Designing a minibinder against archaeal SepF

A strand at the edge of a protein poses an awkward chemical problem. Its backbone offers hydrogen bonds that water can also satisfy, so a partner must line up with that backbone while suiting the greasy and charged side chains around it. Our target, the archaeal cell division protein SepF, presented such a site to a minibinder of 91 residues. All structures and effects here came from computation, with none measured by experiment.

The target sequence was: MEKQQEKTIYLKAYPIRSYDDVKRIKDDVSSGNIVIIRFTPLVKKSLDELSKSVDELYKFVMALGGDIARLGEDRIVITPPGIKIYRESGLKY

The starting binder was: MDRQDLFKIAALLLNSSGIADFEILSEREPSDDTFILTVEHNGEEYRVTIDRVLPDDDEEIFPLRVEDADGNPLPIGNPADGNGPRVIFFN

Structure prediction before any mutation:
């Protein structure tokens, strides 16, 4: 007897190299995955482009019902709905 | 991602499965691509397995599994409404 399996959740970690990568990030998070992006390549390329990308991801994740937070010095974690990131300290995203 | 990052992810997964304030029983790397964290919470044993898959040069993908002592998978995240507190800030 075959039955529907529970969904596999993936964590995907990759760099963001340009604003064009935002679509992929949105698609991965919308599919129910945790995404960790390393923003070092983009900040070296264009701080304005990084700022635009993060603003768009923030608006996207708030509308989706997920969460977004800075991870360490050079990464951002983005979660789908149902996974919350704890922020008891003074860290800001 | 290094071993400390993988531990932080494993802790996030445990918290997302409702397991907070756990005690670490072991951390194992049976291969270069597999990290296993075994913990105890309220007298029960749980295991997080993180396997690394490298589809290309700078992307890492980790299938995520949290299991109880009998090998049964636990749900990850809050399927009901997501207002429950958990989890870990990273850093």
């Amino acid at each position: 007897m075959e039955k529907q399996q529970e969904k596999t959740i993936y964590l995907k970690a990759y760099p963001i190299r340009s604003y064009d990568d935002v679509k992929r990030i949105k698609d991965d998070v919308s599919s129910g995955n945790i995404v960790i992006i390393r923003f070092t390549p983009l900040v070296k390329k264009s701080l304005d482009e990084l700022s635009k990308s993060v603003d768009e991801l923030y608006k996207f994740v708030m509308a989706l019902g997920g969460d977004i937070a800075r991870l360490g010095e050079d990464r951002i974690v983005i979660t789908p709905p149902g996974i919350k990131i704890y922020r008891e300290s003074g860290l800001k995203y | 991602m290094d071993r400390q990052d993988l531990f932080k992810i494993a802790a996030l997964l445990l918290n997302s499965s409702g397991i907070a304030d756990f005690e670490i029983l072991s951390e194992r790397e049976p291969s270069d691509d597999t990290f296993i964290l075994t913990v105890e919470h309220n007298g029960e044993e749980y295991r997080v397995t993180i396997d690394r898959v490298l589809p290309d040069d700078d992307e890492e993908i980790f299938p995520l599994r949290v299991e109880d002592a009998d090998g049964n998978p636990l749900p990850i995240g809050n399927p009901a409404d997501g207002n429950g507190p958990r989890v870990i800030f990273f850093n």

In the starting model, binder Glu60, Phe62 and Leu64 paired through their backbones with target Ala13, Leu11 and Ile9, respectively. Binder Asp58 and Glu59 formed salt bridges with target Arg17 and Arg24. Each new design was made from, and compared with, the best so far, which I'll call the incumbent. Mutations always refer to the binder.

Following Ile88Met+Asn91Thr, the complex was predicted to be about equally stable. Both loop residues had been peripheral, Ile88 grazing target Ile85 and Tyr86, and Asn91 grazing target Gly72. The mutant could not be placed reliably, so its contacts were unknown, and the starting design stayed.

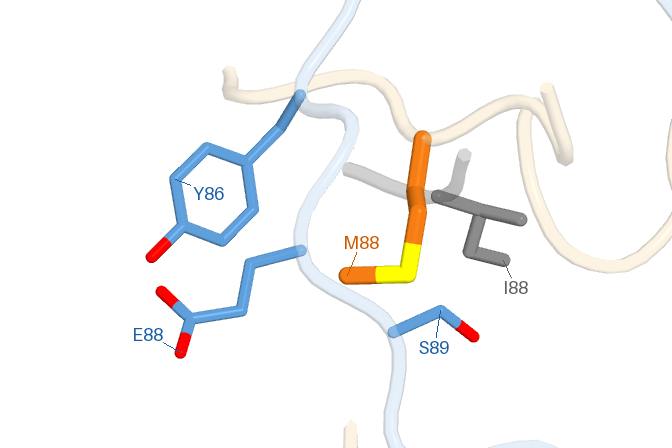
Ile88Met near target Tyr86, Glu88 and Ser89, with the old side chain gray, the new one orange and target residues blue. Throughout, dashed lines are the polar contacts of just the one model drawn; the discussion ignores those that don't recur across predictions.

Introducing Glu60Ile gave a decline in predicted binding, and it was dropped. Glu60 had bonded to target Ala13 through its backbone, which isoleucine could in principle also do. With no dependable pose for the mutant, the contacts left the loss unexplained.

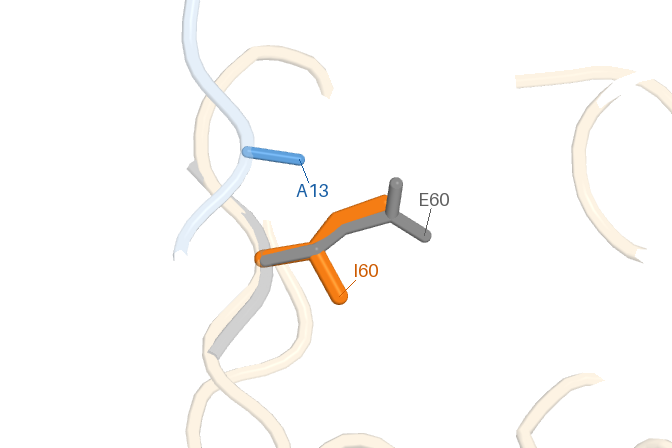
Glu60Ile beside target Ala13.

The mutant Asp58Leu+Glu59Tyr was classed as affinity-neutral in the prediction and was not kept. Asp58 had lain against target Pro15 and Glu59 against target Tyr14, besides forming their salt bridges. Leucine and tyrosine cannot pair charges with arginine. Their larger nonpolar surfaces may have compensated, but the pose was too uncertain to tell.

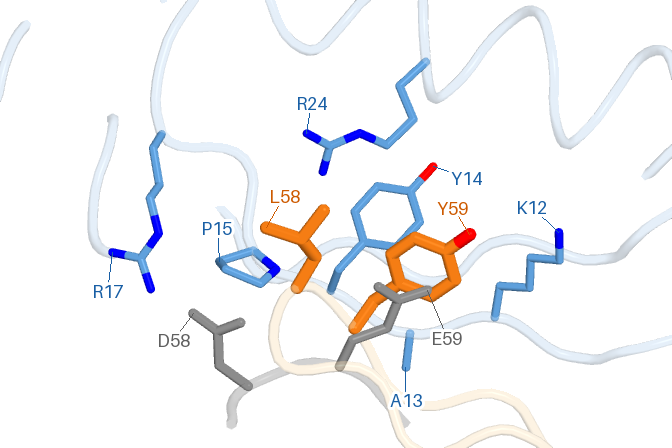
Asp58Leu+Glu59Tyr with target Tyr14, Pro15, Arg17 and Arg24.

With Asp58Pro+Phe62Gln, the modelled complex was less stable, and the incumbent stood. Proline removed the charge facing target Arg17, while glutamine put a polar amide where a ring had covered target Leu11. Either could have cost something, and no reliable pose emerged.

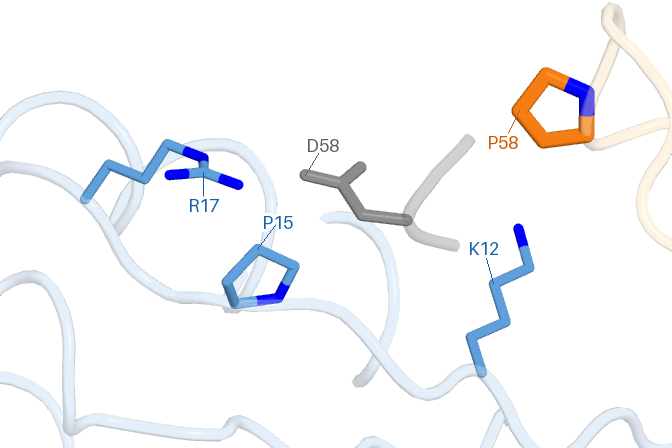
Asp58Pro near target Lys12, Pro15 and Arg17, with the variant laid onto the earlier design's pose.

Ser16Asn brought a large improvement in predicted binding and became the incumbent. In the binder's first helix, serine had only brushed target Ile83. Asparagine rested against it and hydrogen-bonded to the backbone of target Lys84, suggesting that the longer side chain reached a partner serine could not. The pose also shifted: binder Asp5 gained a salt bridge with target Arg75, binder Lys8 met target Leu71, and binder Leu12 met target Ile85. One small change had apparently seated the helix.

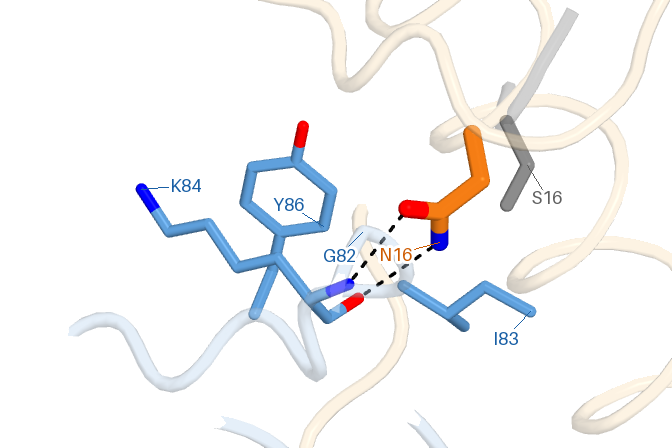
Ser16Asn with target Gly82, Ile83, Lys84 and Tyr86.

Phe62Tyr was affinity-neutral by computation and was set aside. Tyrosine kept both the backbone hydrogen bonding and the side-chain contact with target Leu11. The ring seemed to serve as before, with the added hydroxyl contributing nothing evident.

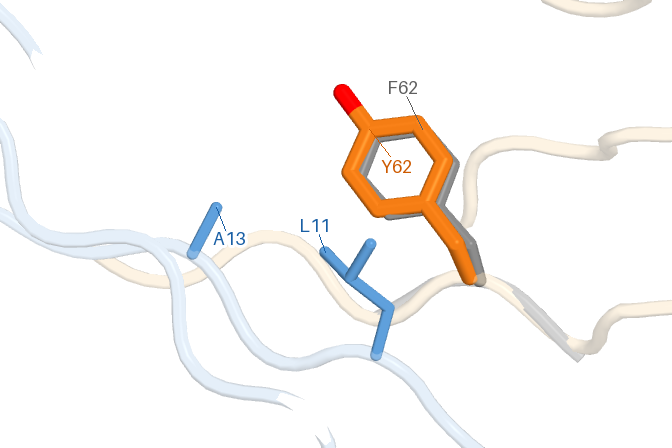
Phe62Tyr beside target Leu11 and Ala13.

Following Asp2Ser+Phe62Tyr, predicted stability was about the same, and the incumbent remained. Neither residue at loop position 2 made lasting contact with the target, and tyrosine again preserved the interactions with target Leu11. Binder Pro85 picked up a contact with target Tyr86, to no clear benefit.

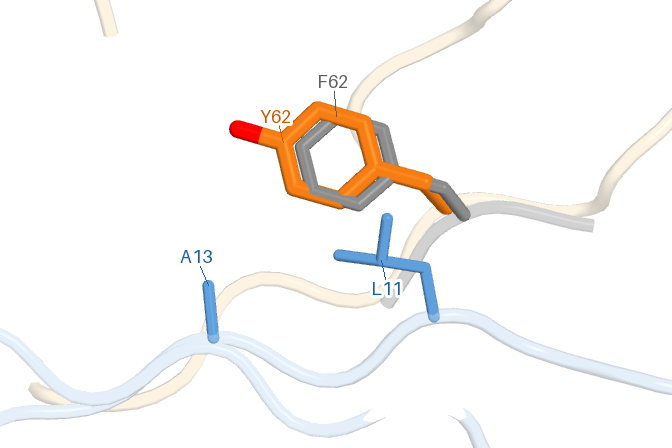
Phe62Tyr, from the double mutant, with target Leu11 and Ala13.

Introducing Asn42Asp produced no real shift in predicted binding, so it was not carried forward. This loop position had no persistent contact with the target before or after, and the new negative charge presumably had nothing there to attract or repel.

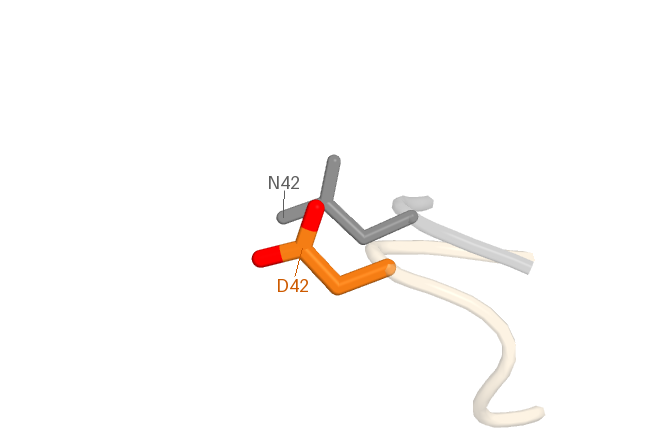
Asn42Asp, with no target residue close enough to be drawn.

The mutant Phe62Pro was classed as strongly affinity-reducing in the prediction and was discarded. Phenylalanine had both covered target Leu11 and paired with its backbone. Proline lacks the aromatic ring and the backbone NH, and it fits poorly within a paired strand. Disrupted pairing was a plausible cause, consistent with tyrosine being tolerated, although the mutant gave no trustworthy pose.

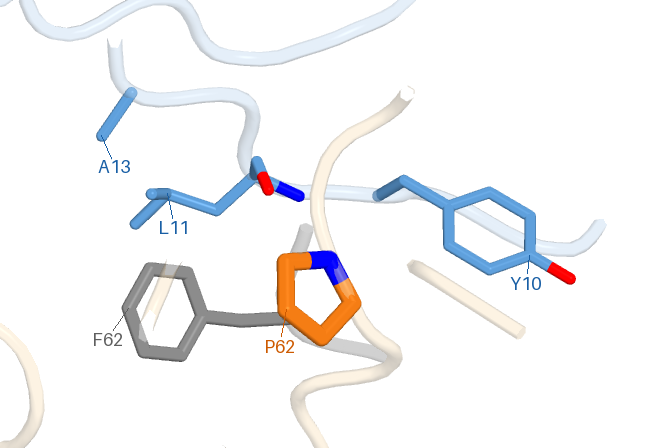
Phe62Pro near target Tyr10, Leu11 and Ala13, with the variant laid onto the earlier design's pose.

After Met1Glu+Asn16Gln, the computed complex was far less stable, and the pair was dropped. Met1 had leaned on target Ile36, a greasy surface ill suited to glutamate. Glutamine kept the amide of Asn16 but added a methylene, perhaps too much length for the bond to the backbone of target Lys84. The pose was unresolved, and the two effects could not be separated.

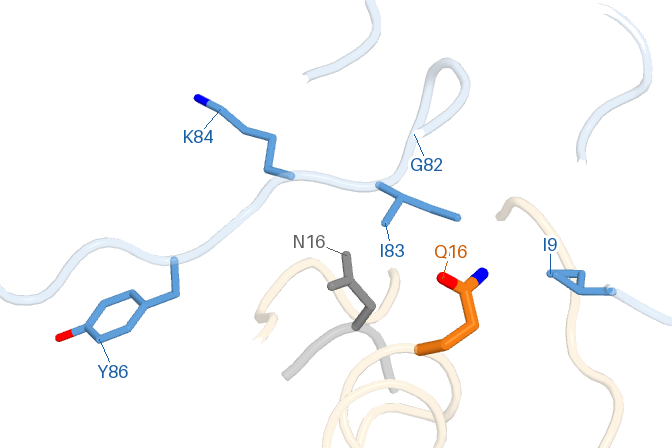
Asn16Gln with target Ile83, Lys84 and Tyr86.

Pro79Gln gave essentially no change in predicted binding and was left behind. This loop position lost its contact with target Lys84. As the pose shifted, binder Asn78 paired with the backbone of target Gly82, and binder Phe90 settled against target Leu71 and Ile85. Gains and losses may have cancelled.

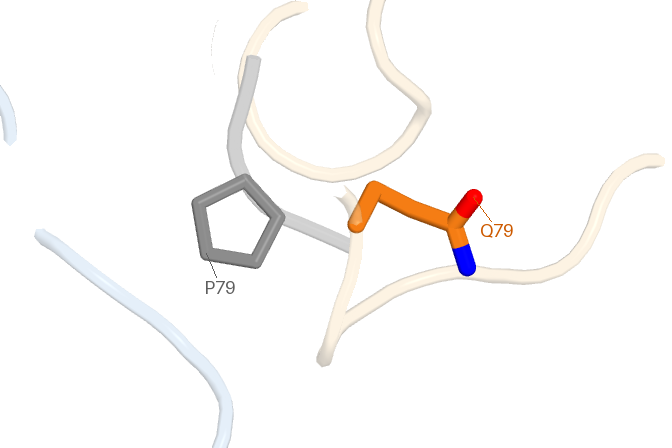
Pro79Gln, with the old binder laid onto the new pose and no target residue close enough to be drawn.

Gln4Leu+Phe90Leu was predicted to reduce affinity, so the incumbent held. Helix position 4 had no sustained target contact with either side chain. In the binder's tail, Phe90 had skimmed target Arg70, Lys92 and Tyr93, whereas leucine skimmed only Arg70. The pose moved and binder Asn78 bonded to the backbone of target Gly82, but these changes offered no clear reason for the decline.

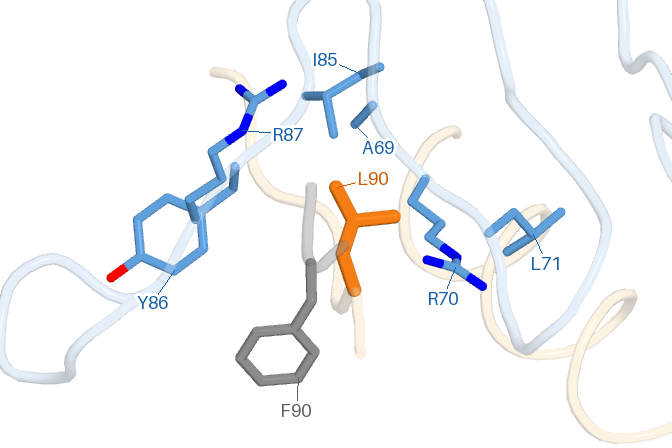
Phe90Leu near target Ala69, Arg70 and Leu71, with the old binder laid onto the new pose.

Following Leu12Phe+Ile61Leu, the complex was predicted to be less stable, and neither mutation was kept. Both residues touched more of the target: Phe12 added Ile34 and Ile83 to Ile85, and Leu61 added Lys12 to Tyr10. Yet the pose shifted, breaking the salt bridge from binder Asp5 to target Arg75 and parting binder Lys8 from target Leu71. The bulkier ring may have levered the helix away, though it was not tested alone.

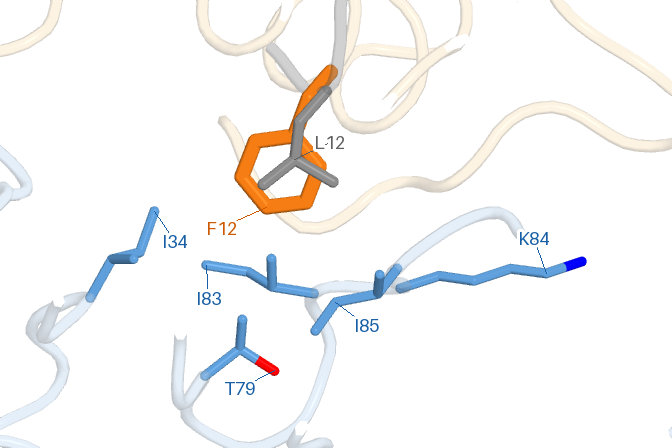
Leu12Phe among target Ile34, Ile83 and Ile85.

Introducing Phe90Asn left predicted binding about where it was, and the incumbent stayed. Asparagine made only glancing contact with target Ala69 and Arg70, replacing the similarly light contacts of phenylalanine. The ring therefore seemed dispensable, which argued against blaming its loss alone for the decline with Gln4Leu+Phe90Leu.

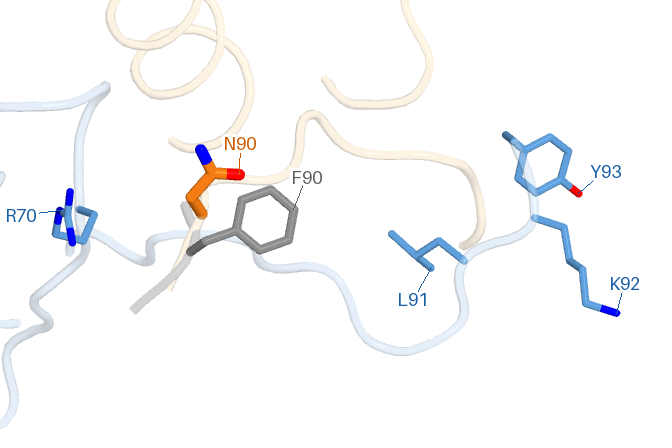
Phe90Asn near target Arg70, Leu91, Lys92 and Tyr93.

The mutant Leu13Ser+Glu59Gln was classed as affinity-reducing by computation and was not retained. Serine gave up the helix's faint contact with target Ile34. Glutamine stayed against target Tyr14 but, being uncharged, lost the salt bridge to target Arg24. Binder Leu64 also came off target Leu11, while binder Asn78 gained backbone bonding to target Gly82. The lost charge may have mattered, but the earlier tolerance of Asp58Leu+Glu59Tyr cautioned against making it the whole explanation.

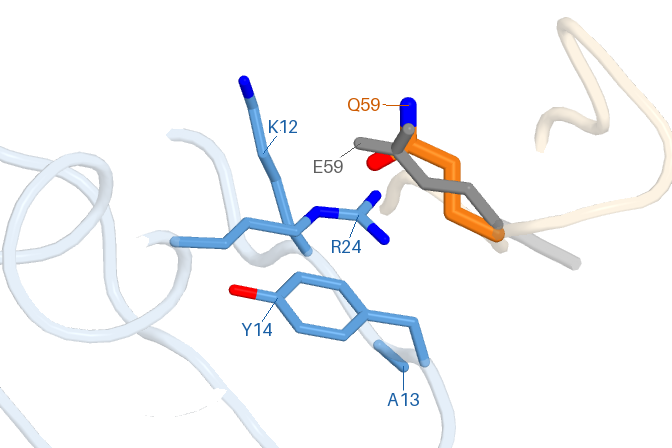
Glu59Gln with target Tyr14 and Arg24.

With Pro63Lys+Ile88Tyr, the modelled complex was far more stable, and this design became the incumbent. On the binder's pairing strand, lysine kept proline's contact with target Tyr10 and added target Thr8. It also supplied a backbone NH and more freedom to adopt strand geometry. In the tail, isoleucine had scarcely reached target Lys92 and Tyr93, whereas tyrosine lay along target Tyr86, Arg87 and Glu88, a stretch that plausibly suited a broad ring with a polar tip. Either mutation, or both, could have produced the gain.

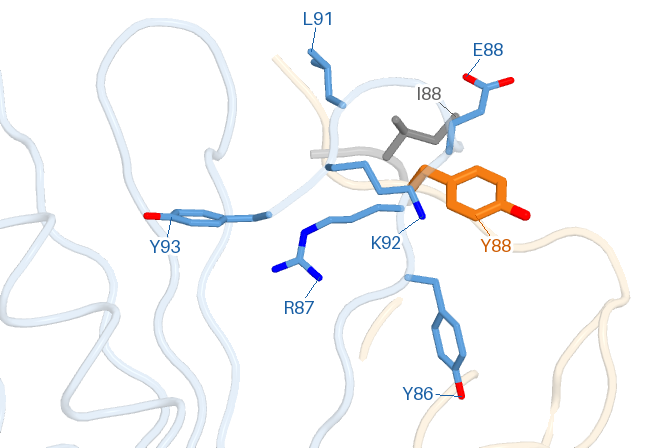
Ile88Tyr with target Tyr86, Arg87 and Glu88.

That design, carrying Ser16Asn+Pro63Lys+Ile88Tyr, was the best overall. Its predicted binding was far better than that of the start, and its interface was modelled with confidence.

Its sequence was: MDRQDLFKIAALLLNNSGIADFEILSEREPSDDTFILTVEHNGEEYRVTIDRVLPDDDEEIFKLRVEDADGNPLPIGNPADGNGPRVYFFN

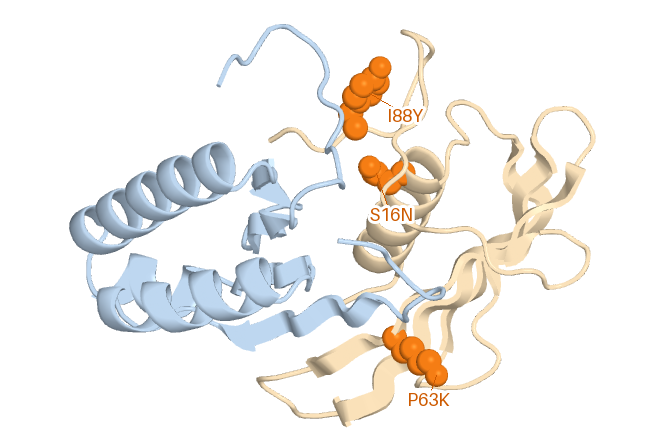
The whole final complex, with the target pale blue, the binder pale orange and the side chains that differ from the start as orange spheres.

So what did this target want? The predictions favored a binder strand, positions 60 to 64, paired with target Ile9, Leu11 and Ala13, with an aromatic ring at 62 over Leu11. Just before that strand, acidic residues at binder positions 58 and 59 complemented target Arg17, Arg38 and Arg24, though they were not shown to be essential.

On the binder's helix, the clearest preference was asparagine at 16, reaching the backbone of target Lys84. Binder Asp5 faced target Arg75, while the aliphatic binder Ile9 and Leu12 covered target Leu11, Ile36, Ile83 and Ile85. Lysine at binder position 63 and tyrosine at 88 were favored as a pair, and in the final model binder Phe89 lay against target Leu71, Val77 and Ile85 and paired with the backbone of target Tyr86.

The predictions argued against proline at binder position 62 and isoleucine at 60. More tentatively, since these came with other mutations, they discouraged extra bulk at 12, a longer amide at 16 and glutamine at 59 or 62. The changes tried at 42, 79 and, on its own, 90 offered little. Touching more of the target was not enough, and the favored designs added contacts while keeping the strand paired and the helix seated.